The target is a DUF866-domain-containing protein from Agaricomycotina, and the sequence shown may be a single domain of it. Every structure and binding outcome described here comes from computation, not from experiment.

Target sequence: MVFLVLSISADLENVKEFQPASDDFDYLFKVKCTSCNEEHKKWITMNRTEIYEVSGGKHSTANFVWRCGLCKRESSAKFDPASPVKPYSSANGEVKPLVTIECRGLEFIDFDPKGDWKCFGIDSNLPFEVHLDDSEWTDYDEKAAQPVGITNIESQWTRG

Starting design, a 64-residue minibinder: NRAKAEANKAKLFRWMERAAERGDKRKLLKLYFFYLRFLRRHGRYSEGLKREAEQLVKDRFARN

Predicted starting complex, target first:
């Protein structure tokens, strides 16, 4: 059993608290089997609200279960319930933790930030819906009369 | 406050340049109108600045 931390950095222009829009956010991850080092052929989806049974033990559950096609071992991953998602705010594009995942038999090697996020105007507190298709978003804060944006989104995985 | 307004102006123009380079016509037009609105709201509008921004838009539409 291993805890892995996904951390992100981004250039925030006049916004704060960049975070997934809701608890049913579909995280897109690239994973590989630690037993045979085979990468999963597809980007996998993990969602906090989607729960699956893990075979071969007590009544264990996870948010992702995978049987490696090469070595046939069952692997699983679960969002750490003690570690809620952390909204991202930064003045200098610092790398900060976003989520922690408890995993068994697999490694997380990449993250695609595509999906529905949210943030708030730094001066106005206006909520913004952030739809990420190509890893950046720009808009205008009418109340503060200034541009808002999120660019240069990067991520890394580290051990917890 | 003057330094922040100047930085915001420069950022908007750079975003327009990136949209133009990527051929993203919809984003370019959106940012162009944000740029003009920003300039008027902050008392920085001039025909020179408008013409400069218009050139980016015209070059993109004329080529594609």
């Amino acid at each position: 059993m291993v805890f892995l931390v996904l951390s992100i950095s981004a250039d925030l222009e006049n916004v704060k608290e960049f975070q997934p829009a809701s608890d049913d956010f579909d995280y897109l991850f690239k994973v590989k089997c630690t037993s045979c080092n085979e990468e999963h052929k597809k980007w996998i989806t993990m969602n906090r609200t989607e729960i699956y049974e893990v075979s071969g033990g007590k009544h264990s559950t996870a948010n992702f279960v995978w049987r490696c096609g090469l070595c046939k071992r069952e692997s699983s991953a679960k969002f750490d319930p003690a570690s809620p998602v952390k909204p991202y705010s930064s003045a200098n594009g610092e790398v900060k933790p976003l989520v922690t995942i408890e995993c068994r038999g697999l490694e997380f090697i990449d993250f695609d930030p595509k999906g529905d996020w949210k943030c708030f105007g730094i001066d106005s507190n206006l909520p913004f819906e952030v739809h990420l298709d190509d890893s950046e978003w720009t808009d205008y804060d009418e109340k503060a009369a200034q541009p808002v944006g999120i660019t240069n989104i990067e991520s890394q995985w580290t051990r917890g | 406050n003057r330094a922040k307004a100047e930085a915001n102006k420069a950022k908007l123009f750079r975003w327009m340049e990136r949209a133009a380079e990527r051929g993203d016509k919809r984003k370019l037009l959106k940012l162009y109108f944000f740029y003009l609105r920003f300039l008027r709201r902050h008392g920085r509008y001039s025909e020179g600045l408008k013409r400069e921004a218009e050139q980016l838009v015209k070059d993109r539409f004329a080529r594609n």

The binder lays two helices against a patch of target strands and loops. On helix 1, Trp15 rests among the target's Glu13, Thr138, Pro147, Val148 and Gly149, while Asn8 and Leu12 also touch that proline. On helix 2, Phe34, Arg37 and Phe38 gather around the target's Tyr140, and Arg41 and His42 meet its Ala145. Binder lysines and arginines form salt bridges with the target's Glu13, Asp123, Glu136 and Glu142. Each design below is made from the baseline, the best design so far, and compared with it.

What is the expected binding outcome of Phe34 to Met together with His42 to Tyr?

Probably much diminished binding. In the baseline, Phe34 lies against the target's Asp139 and Tyr140, and His42 hydrogen-bonds to the backbone of its Ala145. With both helix 2 residues changed, the binder cannot be placed reliably, so neither substitution can be singled out.

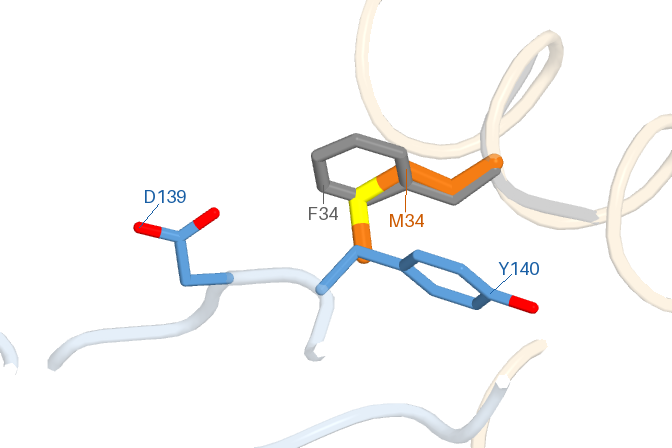
Phe34 to Met, overlaid on the baseline pose, with the old side chain in gray, the new one in orange and the target's Asp139 and Tyr140 in blue. Here and below, any dashes link polar atoms that lie close in one sampled model; the discussion ignores those that don't recur across predictions.

Does the His42 to Ile design retain less affinity for the target than the baseline?

Yes, it is predicted to retain less. Isoleucine's side chain cannot replace the hydrogen bond to the backbone of the target's Ala145, and it finds no lasting contact of its own. That polar link probably helps secure this end of helix 2.

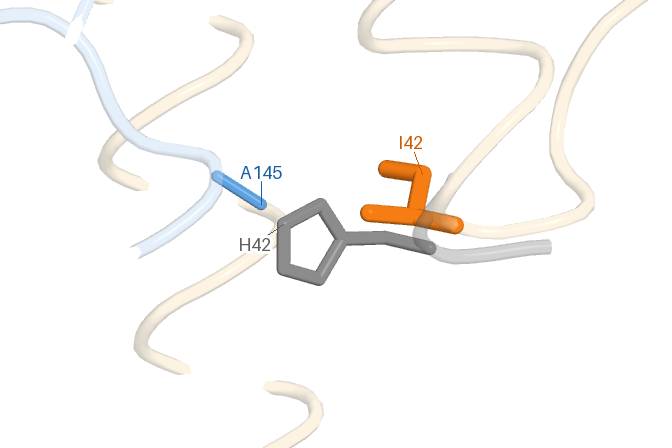
His42 to Ile, beside the target's Ala145.

Is the Arg37 to Lys design worth pursuing for binding?

Yes, it is predicted to bind better, and it becomes the baseline. Like arginine, lysine at this helix 2 position leans on the target's Tyr140 and Glu142 and forms a salt bridge with the glutamate. Its slimmer tip may fit more easily, but the unchanged contacts do not explain the gain.

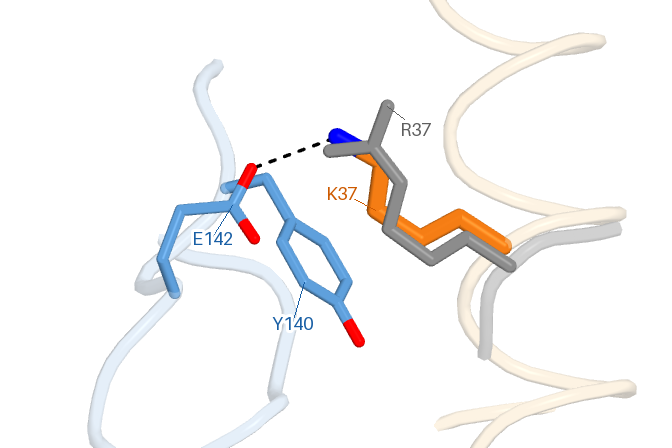
Arg37 to Lys, with the target's Tyr140 and Glu142.

True or false: the Phe38 to Ile design would outperform the baseline in binding the target.

False, it is expected to underperform by a wide margin. The baseline's Phe38 reaches from helix 2 across the target's Tyr140, Gln146 and Pro147, whereas isoleucine misses Gln146. The binder's His42 also loses its backbone hydrogen bond, although its Lys4 gains a bond to the target's Asn14. A broad, flat ring seems to cover this surface better than a short, branched side chain.

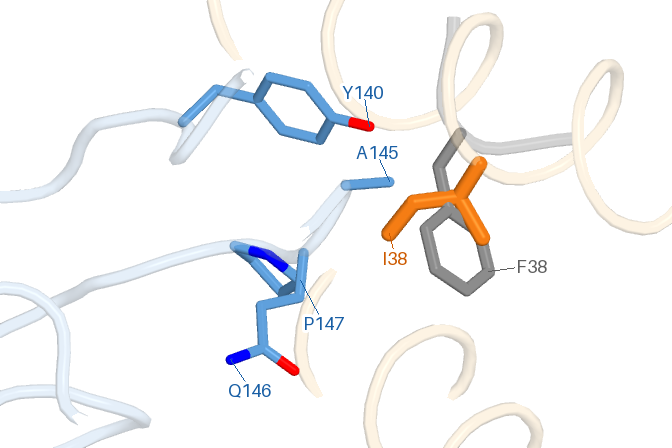
Phe38 to Ile, with the target's Tyr140, Ala145, Gln146 and Pro147.

What is expected of Lys4 to Arg combined with Arg41 to Lys?

Probably far weaker binding. Lys4, early in helix 1, pairs with the target's Asp123, and Arg41 on helix 2 touches its Ala145. Both substitutions preserve charge, yet the design has no dependable bound arrangement, and their separate effects are unknown.

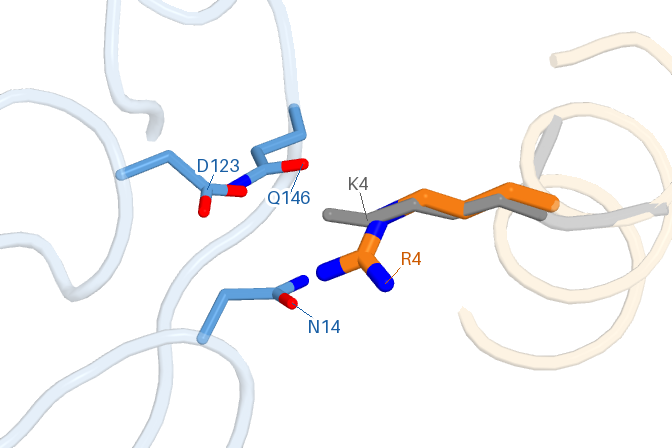
Lys4 to Arg, overlaid on the baseline pose near the target's Asn14, Asp123 and Gln146.

Does Lys37 to Leu leave the binder with less affinity than the baseline?

Yes, the computed affinity is lower. Leucine still touches the target's Tyr140 but gives up both the packing and the salt bridge with Glu142. Added contact between the binder's His42 and the target's Ala145 does not make up the difference, suggesting that the positive charge is useful here.

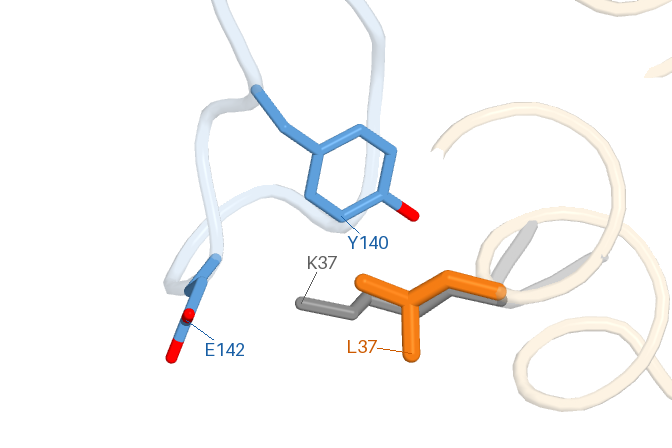
Lys37 to Leu, with the target's Tyr140 and Glu142.

Is Asn8 to Arg a substitution worth pursuing?

No, it is predicted to bind far worse. Asn8 on helix 1 hydrogen-bonds to the target's Asn14 and sits against Pro147. Arginine holds on to neither, and the binder adopts a different pose. The site may need a compact polar residue and lack room for a long, charged one.

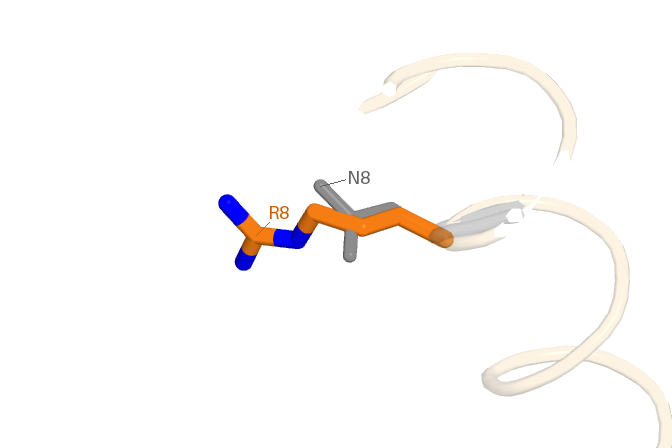
Asn8 to Arg, with the baseline binder overlaid on the new pose and no target residue near enough to draw.

True or false: Trp15 to Leu would improve on the baseline's binding.

False, the modelled binding is weaker. Tryptophan's large ring system spans the target's Glu13, Thr138 and the stretch from Pro147 to Gly149. Leucine makes no persistent contact and the binder sits differently, which suggests that Trp15 anchors helix 1.

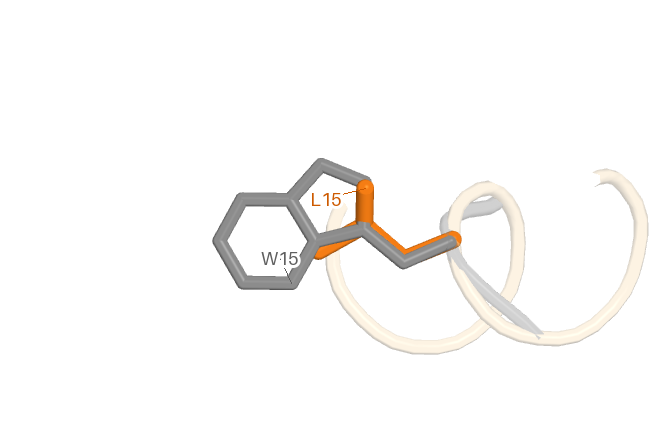
Trp15 to Leu, with the baseline binder overlaid on the new pose and no target residue within drawing range.

How is Lys30 to Tyr expected to affect binding?

It probably diminishes binding greatly. In the baseline, Lys30 on helix 2 hydrogen-bonds to both the backbone and the side chain of the target's Thr138. A rigid ring may be unable to mimic that flexible amine, though the design gives no trustworthy pose to inspect.

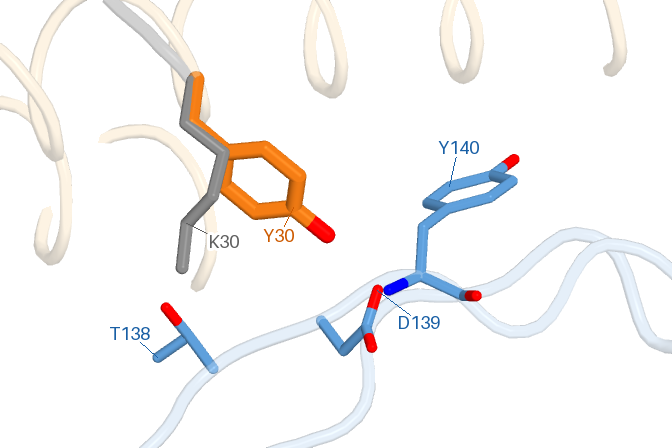
Lys30 to Tyr, overlaid on the baseline pose by the target's Thr138, Asp139 and Tyr140.

Does the Trp15 to Tyr design retain less affinity than the baseline?

Yes, it is predicted to retain far less. As with leucine, the pose changes and position 15 loses its hold on the patch around the target's Pro147. An aromatic ring alone appears insufficient, so tryptophan's particular size and shape probably matter.

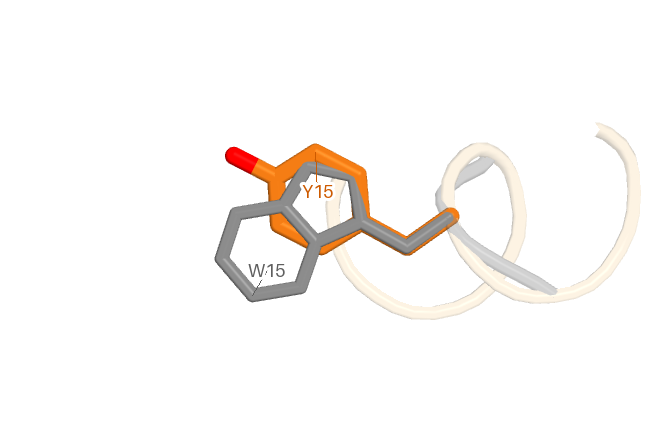
Trp15 to Tyr, with the baseline binder overlaid on the new pose and no target residue close enough to show.

Is the Asp24 to Val design worth taking further?

No, its computed binding is far worse. Asp24 lies in the loop between the two helices, near the like-charged Asp134 of the target. Removing that charge might seem helpful, but the valine design finds no convincing placement. The contacts do not explain this; perhaps aspartate supports the shape of the loop.

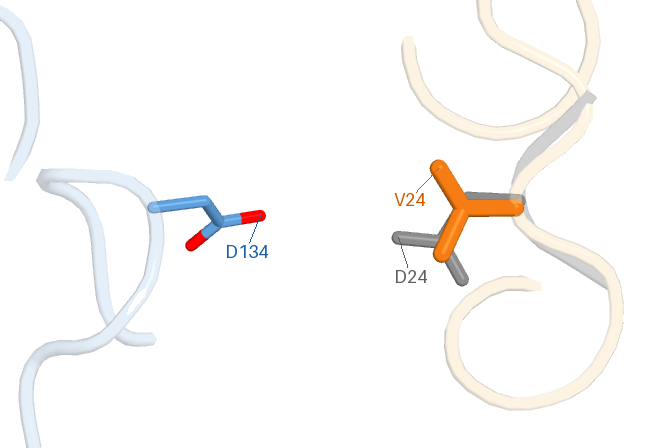
Asp24 to Val, overlaid on the baseline pose near the target's Asp134.

True or false: the Leu12 to Phe design would bind more tightly than the baseline.

False, it is predicted to fall far short. Leu12 on helix 1 touches the target's Pro147, and phenylalanine reaches Tyr140 as well. New contacts appear, including a salt bridge from the binder's Arg14 to the target's Glu13. On helix 2, however, Phe38 leaves the target's Pro147, Lys30 loses a hydrogen bond to its Thr138, and Lys27 loses a salt bridge to its Asp134. The larger ring may unsettle the neighboring helix.

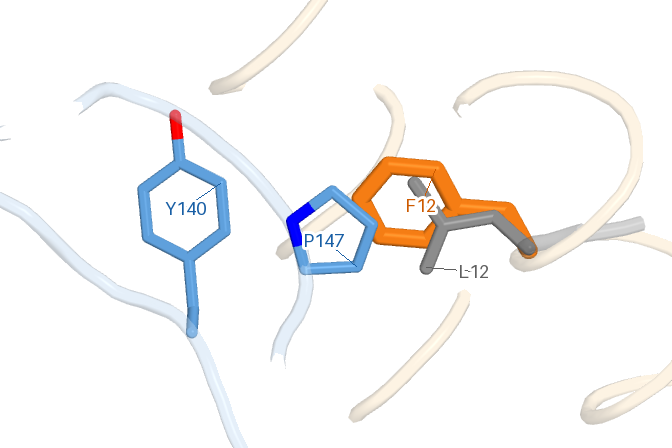
Leu12 to Phe, with the target's Tyr140 and Pro147.

What is the expected outcome of Lys37 to Asp?

Probably diminished binding. Aspartate hydrogen-bonds to the target's Tyr140 but cannot form a salt bridge with Glu142. The binder's Lys27 and Lys30 also lose their links to the target's Asp134 and Thr138, respectively. Together with the leucine result, this points to a preference for positive charge at position 37.

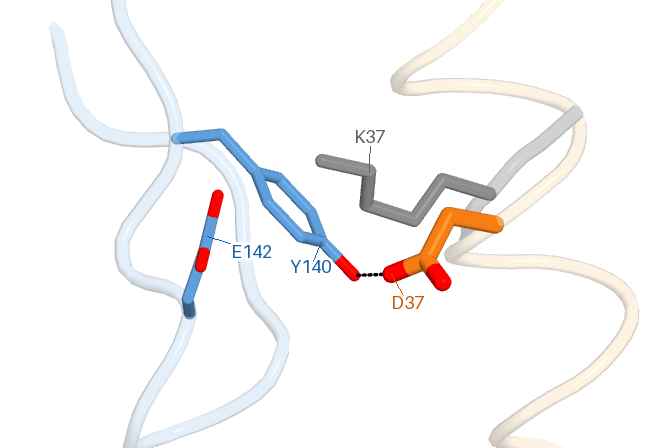
Lys37 to Asp, with the target's Tyr140 and Glu142.

Does pairing Lys11 to Leu with Lys27 to Arg leave less affinity than the baseline has?

Yes, far less is predicted. In the baseline, Lys11 on helix 1 forms a salt bridge with the target's Glu13, and Lys27 on helix 2 pairs with its Asp134 and Glu136. The new design's position on the target is uncertain, and this result alone cannot assign the loss to either substitution.

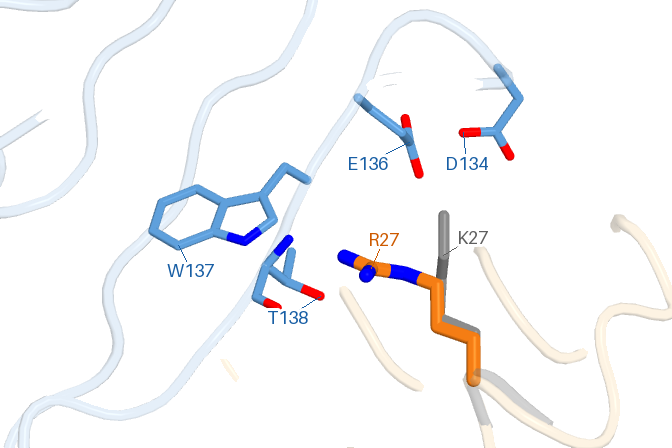
Lys27 to Arg, overlaid on the baseline pose by the target's Asp134, Glu136, Trp137 and Thr138.

Is Arg41 to His worth pursuing for binding?

Yes, it is expected to bind better, and His41 joins Lys37 in the baseline. Histidine keeps arginine's contact with the target's Ala145 while also resting against Tyr140 and hydrogen-bonding to it. A compact polar ring seems well suited to this part of helix 2.

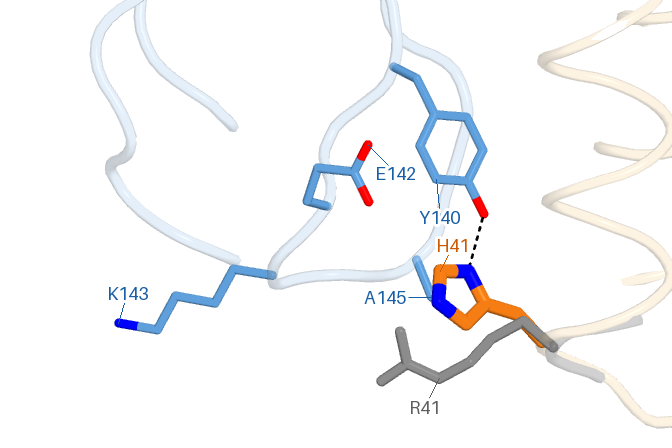
Arg41 to His, with the target's Tyr140, Glu142, Lys143 and Ala145.

True or false: with His41 in the binder, Leu12 to Phe would outperform the baseline.

False, it is predicted to underperform. Here phenylalanine touches only the target's Pro147, as leucine does. The binder's Arg14 and Arg22 gain salt bridges to the target's Glu13 and Asp134, and its Arg18 settles against the target's Glu136. These additions do not account for the decline, but phenylalanine now trails leucine in two backgrounds.

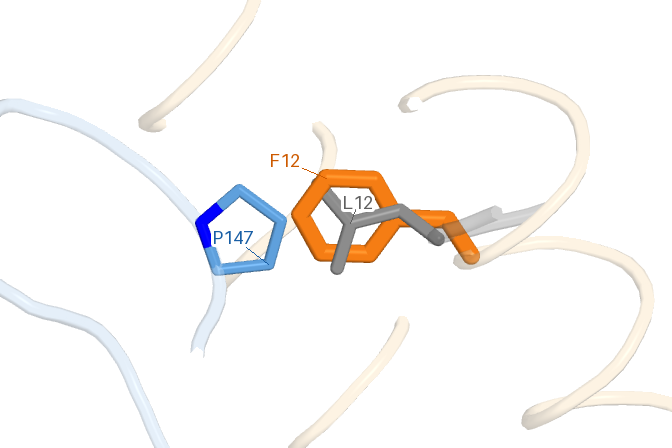
Leu12 to Phe, beside the target's Pro147.

What binding outcome is expected from Lys11 to Leu together with Arg44 to Met?

Probably greatly improved binding, and both substitutions enter the baseline. Leu11 stays against the target's Glu13 without the salt bridge, while binder position 44, in a loop, has no consistent target contact before or after. The binder's His41 loses its contacts with the target's Tyr140, and Lys37 keeps only its salt bridge to Glu142 and its contact with Tyr140. The contacts leave the gain unexplained, and neither substitution can take sole credit. Since Leu11 is tolerated here, Arg27 becomes the likelier cause of the earlier pair's decline, although the backgrounds differ.

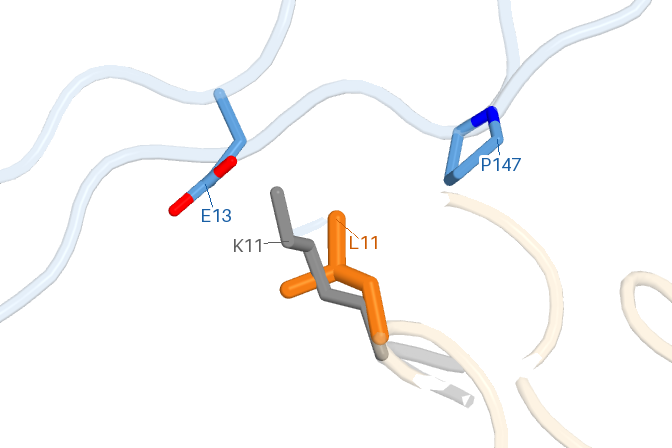
Lys11 to Leu, with the target's Glu13 and Pro147.

Which design is best overall?

It is the one carrying Lys11 to Leu, Arg37 to Lys, Arg41 to His and Arg44 to Met. It has a confidently modelled interface and is predicted to bind far better than the starting design.

Final sequence: NRAKAEANKALLFRWMERAAERGDKRKLLKLYFFYLKFLRHHGMYSEGLKREAEQLVKDRFARN

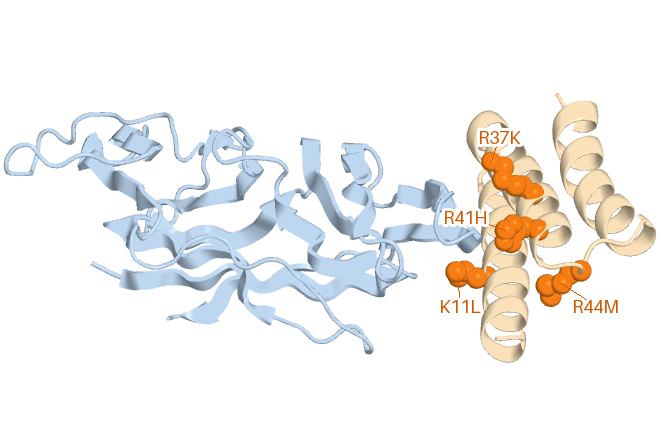
The whole final complex, with the target in pale blue, the binder in pale orange and the side chains that differ from the start as orange spheres.

What does this target want from a binder?

The predictions favor closely fitted packing around the target's Tyr140 and Pro147. On the binder, that means tryptophan at 15, phenylalanine at 38 and leucine at 12, with Phe34 alongside, though it is never changed alone. They also favor keeping the hydrogen bonds from the binder's Asn8, Lys30 and His42 to the target's Asn14, Thr138 and Ala145.

Around that core, the best design meets the target's acidic residues with Lys4, Arg18, Arg22, Lys27 and Lys37, and lysine is the preferred residue of those tried at 37. Positive charge is not needed everywhere: histidine is favored at binder position 41, as are Leu11 and Met44 as a pair.

The predictions argue against shrinking the binder's aromatic anchors, adding bulk at 8, 12 or 30, removing the positive charge at 37, and putting valine at 24 or isoleucine at 42. Even exchanges between lysine and arginine need checking, and extra contacts do not by themselves mean stronger predicted binding.